The target is a TetR family transcriptional regulator from Gammaproteobacteria. The site is a largely helical surface where hydrophobic side chains lie beside exposed backbone groups and a positively charged edge.

Target sequence: MTTQSQESRRIVASLAHRVGPNADSARIAQALATTLQDMDAALAPIIGNQGVVALYRRSLHLCTARHPQFAATCASVPASMDVLALGSVLVEQSDADALLFSEVMLTIFYELLTTLIGPSLTARLLRDVWGPSLSDTPSQEISP

The binder is a nanobody with this starting sequence: EVQLVESGGGLVQAGGSLRLSCVASGIDVENGIIAWYRQPPGNERDWVATIFSEFTNYADSVKGRFTVSRDNAKNTLYLQMNSLEPEDTATYYCWDFMNDIWGQGTLVTVSS

Folding the sequences together gives this model.
Amino acid sequence: MTTQSQESRRIVASLAHRVGPNADSARIAQALATTLQDMDAALAPIIGNQGVVALYRRSLHLCTARHPQFAATCASVPASMDVLALGSVLVEQSDADALLFSEVMLTIFYELLTTLIGPSLTARLLRDVWGPSLSDTPSQEISP
Amino acid sequence: EVQLVESGGGLVQAGGSLRLSCVASGIDVENGIIAWYRQPPGNERDWVATIFSEFTNYADSVKGRFTVSRDNAKNTLYLQMNSLEPEDTATYYCWDFMNDIWGQGTLVTVSS
């Protein structure tokens, strides 16, 4: 079991938490957009806006290559990381397809970031992207 | 028609230095996203370092010993390798992130 496999599970869990039970494609699209915005905020100060856009564009390409059923979806999404345009494309999909696409996109994005800047920095920069989603559960503990 | 050609490898004693070159064509290294990888004998390719725009980062095993740089006029990236160790023995590749293109590699052998 590698760190990458564990991180894939965290990505899926974080998205599931943001989406909630019985989500439709519109809710899934909002969750993906929020996650991408959080990733942009965490990454852009370190790798620059161009680096984030490059990761996004490459992720769309690999999504199509690995999952040809998303070719039309990926072709409809602008390469400029326009989360509103992405949301508009996803709301036209079935709920199952919107969720799978979102999970695949985020997983590929994480993998590409790891190949580009290494696993340690990737995990550190994205810790709060996954952590707030997972740690926003029950009341926090009170110090003495 | 993106091509990357590595050179500068060779045999060097431990503690020595080498500078590797990666000459690009079909892309502009100034605006490219390019990484160095290495493949030790009998092993998988390992990430070494990445440079693009003002960003650089290095694998923990090479931090402080290796430096990436570029010469935009020559469309070339460099990997300066200092304080070489036998564990640095590998074929070194440059890789273009956007086009998924690898160079042919250059062999570095570090003798003890």
């Amino acid at each position: 079991m590698t760190t990458q496999s564990q991180e894939s599970r965290r990505i899926v869990a974080s998205l599931a938490h943001r989406v909630g039970p019985n989500a439709d494609s519109a809710r899934i699209a909002q969750a993906l957009a929020t996650t991408l915005q959080d990733m942009d905020a965490a990454l852009a100060p370190i790798i620059g806006n161009q680096g984030v856009v490059a990761l996004y564009r490459r992720s769309l390409h690999l999504c199509t290559a690995r999952h040809p059923q998303f070719a039309a979806t990926c072709a409809s999404v602008p390469a400029s990381m326009d989360v509103l345009a992405l949301g508009s494309v996803l709301v036209e999909q079935s709920d199952a397809d919107a969720l799978l696409f979102s999970e695949v996109m985020l997983t590929i994005f994480y993998e590409l970031l790891t190949t580009l800047i290494g696993p340690s920095l990737t995990a550190r920069l994205l810790r709060d992207v996954w952590g707030p989603s997972l740690s926003d559960t029950p009341s926090q503990e009170i110090s003495p | 028609e993106v091509q990357l050609v590595e050179s500068g490898g060779g045999l060097v004693q431990a503690g020595g230095s080498l500078r590797l070159s990666c000459v690009a064509s079909g892309i502009d290294v100034e605006n490219g996203i390019i990484a160095w990888y290495r493949q030790p004998p009998g092993n998988e390719r390992d990430w070494v370092a990445t440079i693009f725009s003002e960003f650089t980062n290095y694998a923990d095993s090479v931090k402080g010993r290796f430096t990436v740089s570029r010469d935009n006029a020559k469309n070339t990236l460099y990997l300066q390798m200092n304080s070489l160790e036998p564990e640095d023995t590998a074929t070194y590749y440059c890789w273009d992130f956007m086009n998924d293109i690898w160079g042919q590699g250059t062999l570095v052998t570090v003798s003890s």

Residues are numbered sequentially along each chain, not by an antibody scheme, and all substitutions are in the binder. Every structure and outcome described here is computed rather than measured.

At the outset, the binder's CDR2 covers target I46, I47, L116 and I117, while CDR3 lies across target A54, L55, R58 and L112. CDR1 and the framework add contacts between target T115 and G118. This design is the current lead until a variant outranks it, and only then are substitutions carried forward.

Round 1 tests D100H in CDR3, where the aspartate forms a salt bridge with target R58. The variant ranks far lower and cannot be placed reliably on the target. Histidine both removes the charge and adds a bulky ring, so the lost salt bridge need not be the cause.

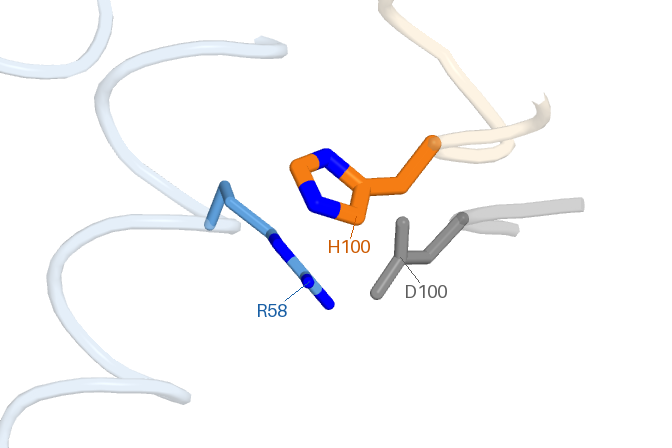
D100H beside target R58, with the old side chain in gray, the new one in orange and the target in blue. Only one of the repeated predictions is pictured each time, with dashes for its possible hydrogen bonds; the text follows the consensus of the predictions, so the two can differ.

Round 2 makes F97I. This CDR3 phenylalanine nestles among target A54, L55, R58, L112 and L116, and its backbone hydrogen-bonds to R58. The result is a far poorer predicted binder, with no dependable binding mode. Isoleucine is also hydrophobic, but probably lacks the reach to span this hollow.

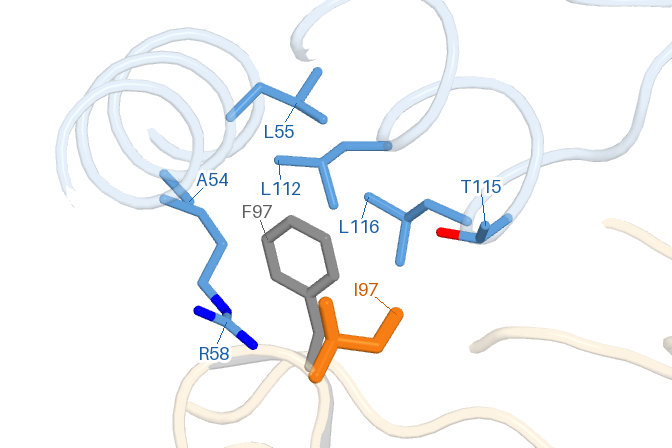
F97I overlaid on the earlier pose, among target A54, L55, R58, L112 and L116.

Round 3 combines F52I+F97V. In CDR2, F52 rests against target I47, G51 and L116, next to the hollow that binder F97 fills. The pair probably ranks lower than the current lead. I52 retains only target I47, and V97 only target L116. The shrunken footprint at 97 is a plausible cause, given round 2, although the two effects are not separated here.

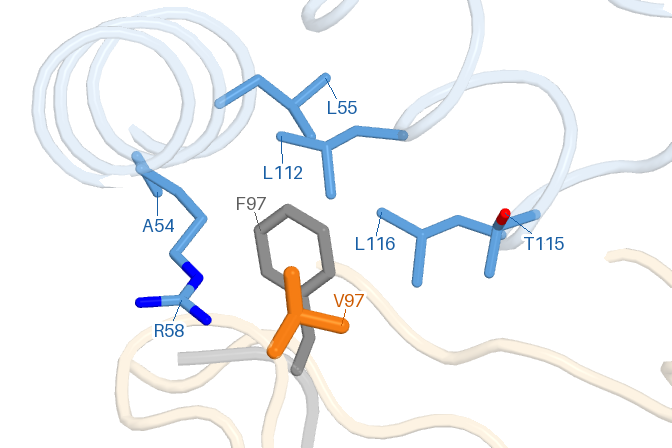
F97V with target A54, L55, R58, L112 and L116.

In round 4, I33V+F55Y alters a CDR1 isoleucine touching target L116 and a CDR2 phenylalanine lying over target I46, I47, I117 and L121. It ranks far lower, and its position on the target is uncertain. Valine may loosen the packing, or the tyrosine hydroxyl may crowd the hydrophobic patch.

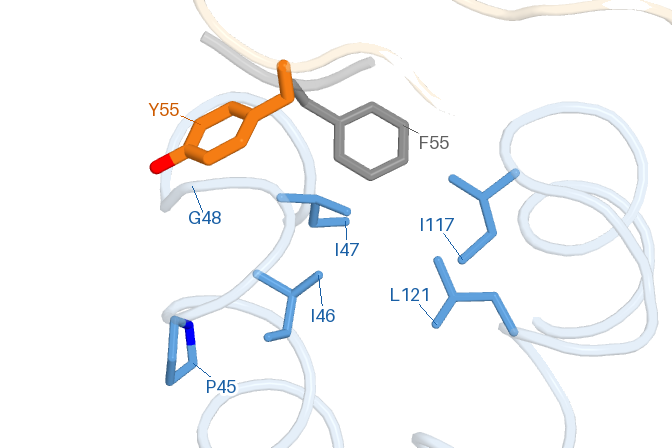
F55Y superimposed on the earlier pose, near target I46, I47, I117 and L121.

Round 5, F55I+W95Y, changes the same phenylalanine along with the CDR3 tryptophan that leans on target T115. Predicted binding is much poorer, and no trustworthy complex emerges. Tyrosine offers less surface than tryptophan, and isoleucine branches close to the loop backbone; either could disturb the fit.

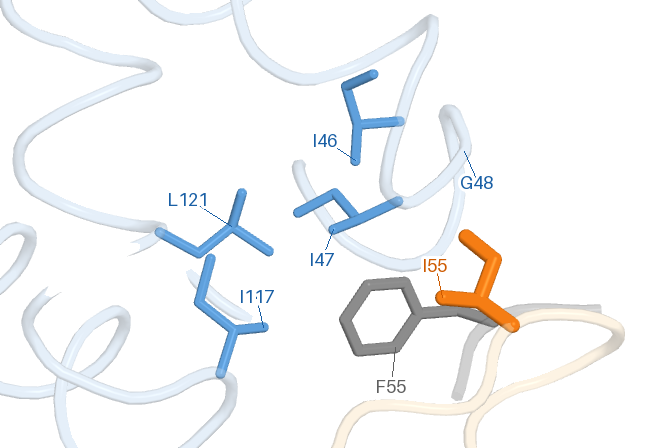
F55I placed on the earlier pose, facing target I46, I47, I117 and L121.

Round 6 introduces T50L+F55L. Binder T50 touches target L116 and hydrogen-bonds to its backbone, while F55 covers the neighbouring hydrophobic patch. This design ranks far below the current lead, without a settled orientation. Leucine has no hydroxyl to offer the target backbone, which may matter at 50, but the change at 55 could also contribute.

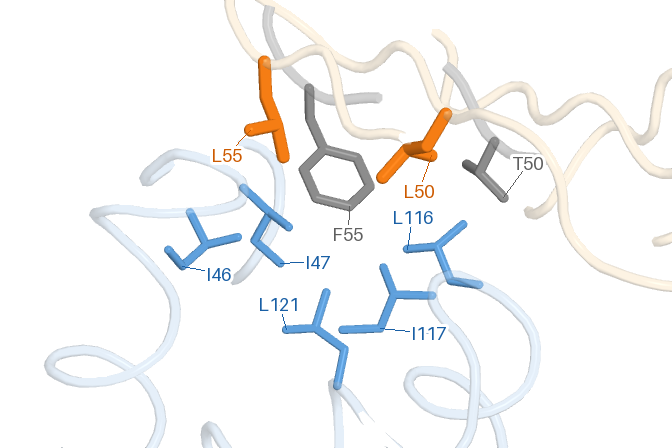
T50L+F55L with target I46, I47, L116, I117 and L121.

Round 7 applies I33F+F55I, replacing the CDR1 contact with target L116 and the ring over target I46 and I47. The variant is a much poorer predicted binder. Its contacts cannot be assigned with confidence. Phenylalanine might be too large at 33, although F55I, shared with round 5, is equally suspect.

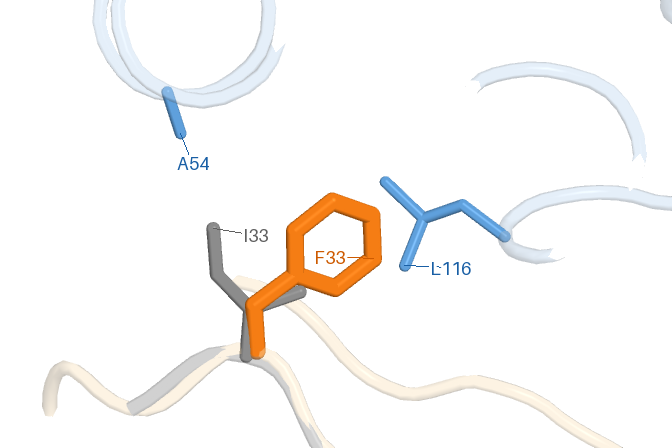
I33F overlaid on the earlier pose, beside target A54 and L116.

Round 8 tests F97N+D100P at two CDR3 residues that engage target R58, one through packing and a backbone hydrogen bond, the other through charge. It ranks far lower, and no reliable arrangement is found. Asparagine probably suits the hydrophobic hollow badly, and proline may distort the loop.

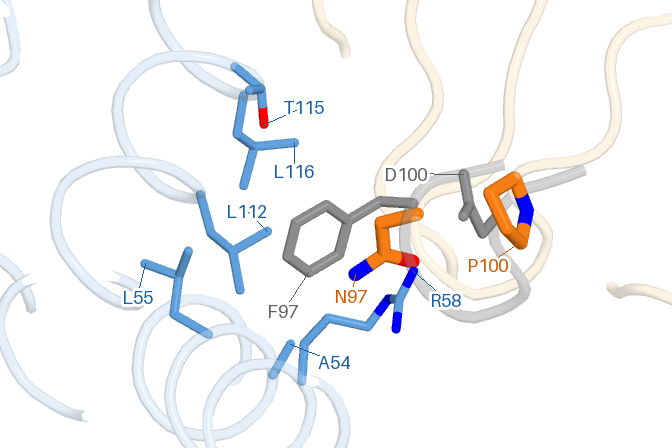
F97N+D100P superimposed on the earlier pose, near target A54, L55, R58, L112 and L116.

In round 9, T50G+F55L replaces the threonine bonded to target L116 and the phenylalanine reaching target I117 and L121. The design falls far below the current lead, with its placement unresolved. Both a smaller and a larger residue at 50 have now fared badly, consistent with a need for the hydroxyl, but both came with F55L.

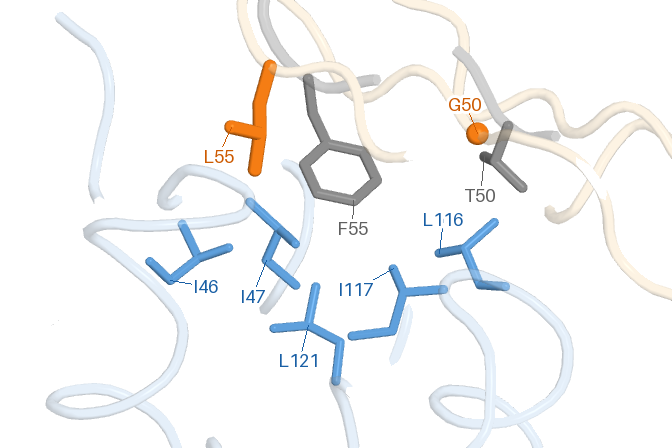
T50G+F55L with target I46, I47, L116, I117 and L121.

Round 10 makes T50F+W95K, at residues that contact target L116 and T115 respectively. This is a far poorer predicted binder, lacking a credible bound structure. A ring at 50 would sacrifice the hydrogen bond and might crowd the interface, while lysine at 95 exchanges a broad aromatic face for a charge that is costly to bury.

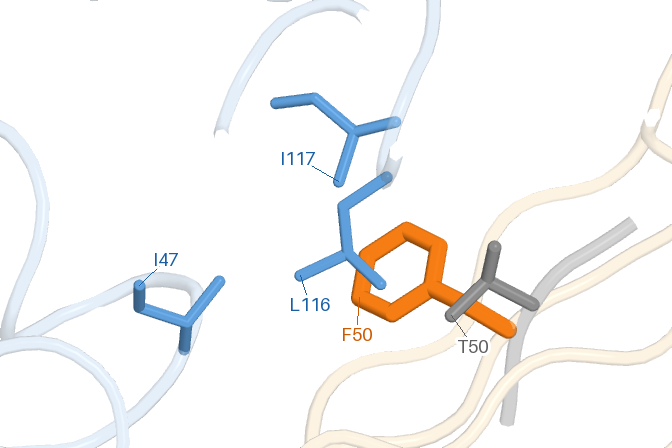
T50F beside target I47, L116 and I117.

Round 11 tries F52L+W95H, changing the ring against target I47, G51 and L116 and the ring against target T115. The variant ranks lower, and its geometry is too uncertain to describe. Both side chains become smaller, so reduced packing is a possible reason, though neither can be singled out.

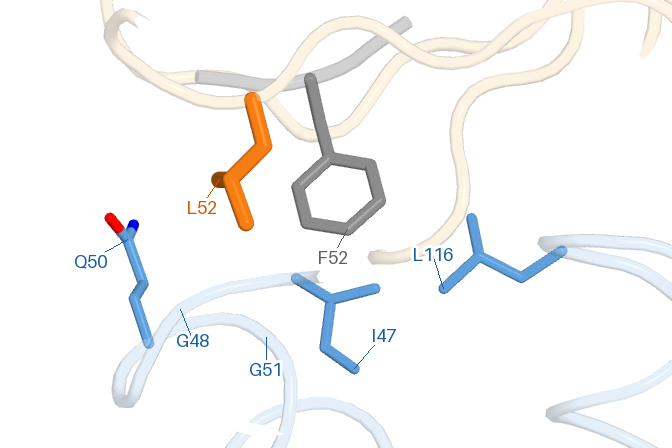
F52L near target I47, G51 and L116.

Round 12 combines D28S+F52I. D28, in CDR1, makes no consistent contact, whereas F52 meets target I47, G51 and L116. The pair ranks higher and becomes the current lead. S28 likewise has no steady partner and I52 touches only target I47, but framework W47 gains a hydrogen bond to the backbone of target L116. A smaller residue at 52 may let the framework settle closer, although removing the charge at 28 could also help. The result points further to F97V as the liability in round 3.

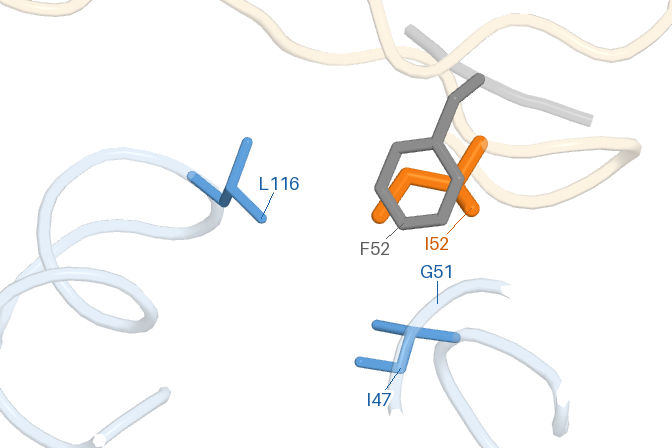
F52I with target I47, G51 and L116.

Round 13 makes F55N alone, replacing the ring over target I46, I47, I117 and L121. The variant is a far better predicted binder, and the substitution is carried forward. N55 still touches target I46 and I47, while binder N57 trades its hydrogen bond to the backbone of target I117 for packing against that residue. The salt bridge from binder D100 to target R58 disappears, so it is dispensable in this design. Asparagine may suit the CDR2 turn better than bulkier residues do, although the earlier replacements at 55 came in pairs and on a different background.

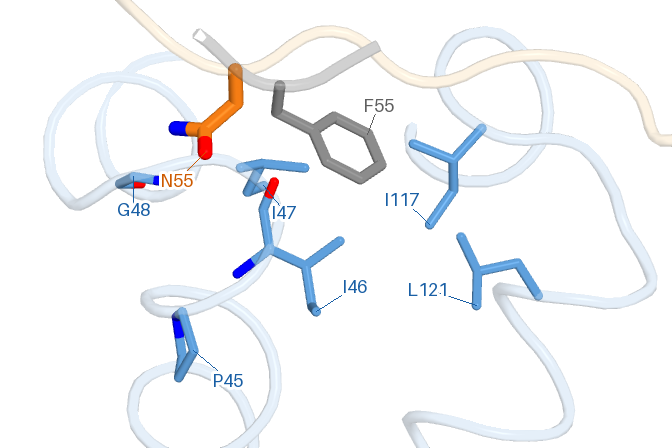
F55N facing target I46, I47, I117 and L121.

Round 14 tests I33V+I52L, at isoleucines that touch target L116 and I47 respectively. It ranks lower than the current lead. Both new residues keep those partners, and binder D100 regains its salt bridge with target R58, so the contacts do not explain the decline. Fine differences in side-chain shape may be responsible.

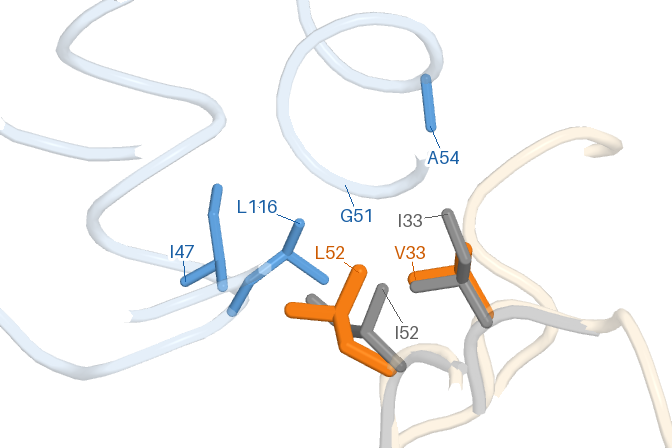
I33V+I52L with target I47, G51, A54 and L116.

Round 15 introduces N31S at a CDR1 position with no persistent target contact. The ranking is essentially unchanged, and the substitution is not kept. Serine only grazes target Q50, suggesting that this position is peripheral.

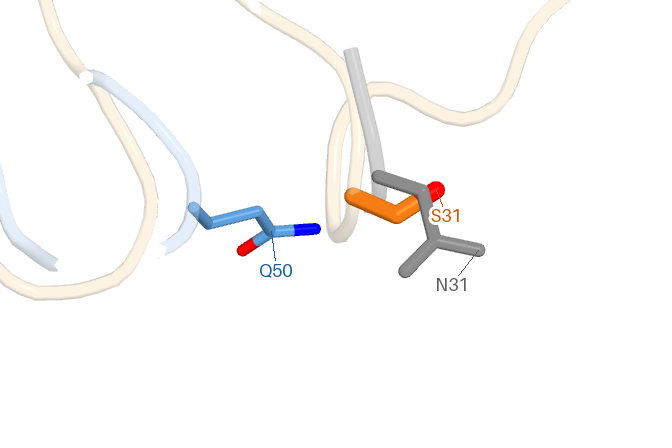
N31S beside target Q50.

In round 16, N55S+D100Y replaces the asparagine against target I46 and I47 and an aspartate that now merely brushes target R58. Predicted binding is far poorer, with no well-defined complex. Every replacement of D100 has accompanied a large fall, hinting that bulky or rigid residues disturb CDR3 there, but serine at 55 may share the responsibility.

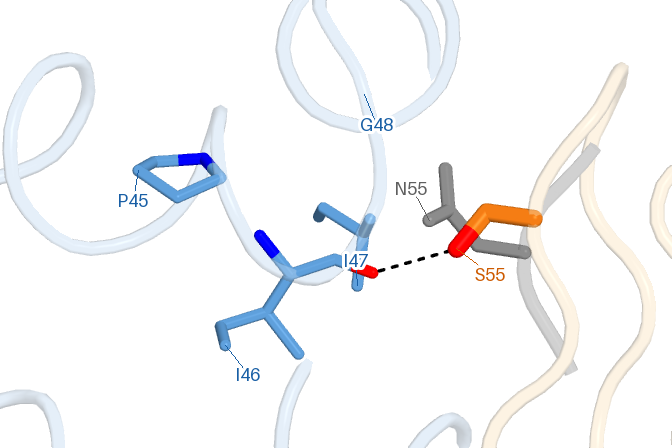
N55S near target P45, I46, I47 and G48.

Round 17 applies N55V+N57V to two CDR2 asparagines, the first against target I46 and I47 and the second against target I117. The variant ranks about level with the current lead, which is retained. V55 only skims its partners, while V57 keeps target I117. Binder D60 gains a salt bridge with target R124, but binder I33 and M98 lose their packing on target L116 and A54 respectively. These gains and losses may cancel.

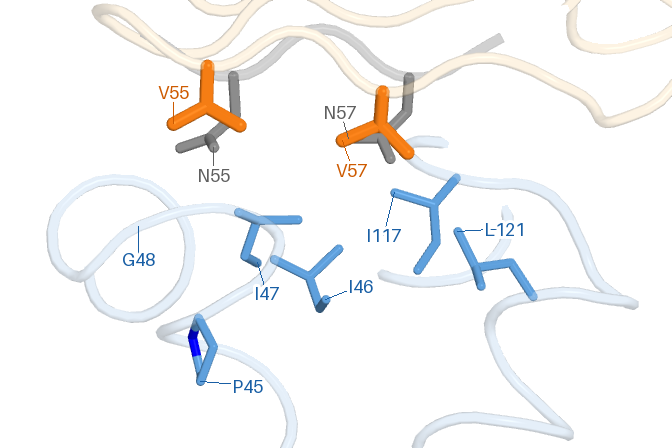
N55V+N57V with target I46, I47, I117 and L121.

Round 18 makes E54S+N57F in CDR2, where E54 has no stable contact and N57 lies against target I117. The design ranks higher and becomes the current lead. S54 remains without a steady partner, but F57 spreads across target I46, I47, I117 and L121, the patch originally covered by binder F55. N55 gives up its packing there, and I52 now reaches target L116. The new ring is the likelier source of the gain, though its effect is not isolated from that of E54S.

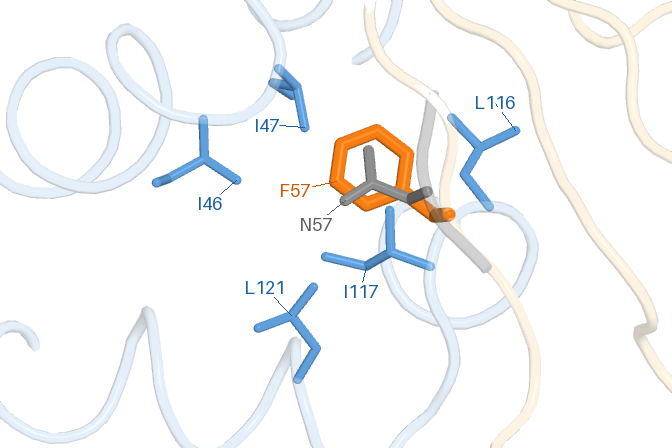
N57F among target I46, I47, L116, I117 and L121.

The best design overall carries D28S+F52I+E54S+F55N+N57F. It ranks far higher than the starting nanobody, and its interface is predicted with confidence.

Final sequence: EVQLVESGGGLVQAGGSLRLSCVASGISVENGIIAWYRQPPGNERDWVATIISSNTFYADSVKGRFTVSRDNAKNTLYLQMNSLEPEDTATYYCWDFMNDIWGQGTLVTVSS

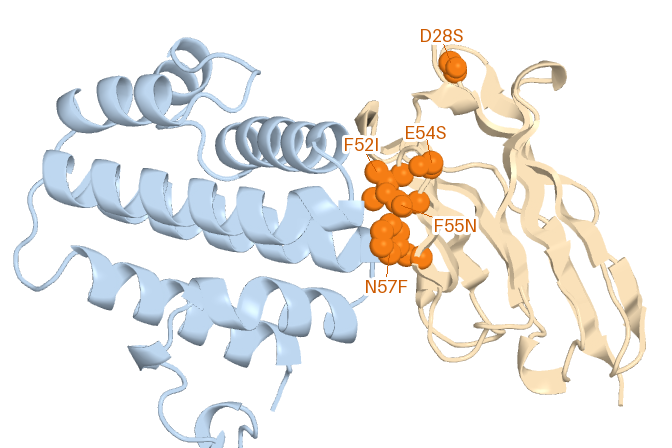
The final complex, with the target in pale blue, the binder in pale orange and the side chains that differ from the start as orange spheres.

The predictions favor a binder that covers two hydrophobic areas of this target with aromatic rings. F97 fills the hollow formed by target A54, L55, R58, L112 and L116, and F57 covers target I46, I47, I117 and L121. Between them, isoleucines at binder positions 33 and 52 meet target L116. At 55, a small polar asparagine is preferred to the original phenylalanine, and in the final model it hydrogen-bonds to the backbone of target I46.

Around this core, the favored design satisfies exposed target backbone, with binder Y37 bonding to target T115 and binder W47 and T50 to target L116. Binder W95 adds packing against target T115, and M98 against target A54 and R58. The predictions discourage smaller side chains at 97 and bulky or rigid ones at 100, even though a salt bridge there is not required. They also favor keeping the hydroxyl of T50 and the large ring of W95, with the caution that these two positions were only ever changed alongside another substitution.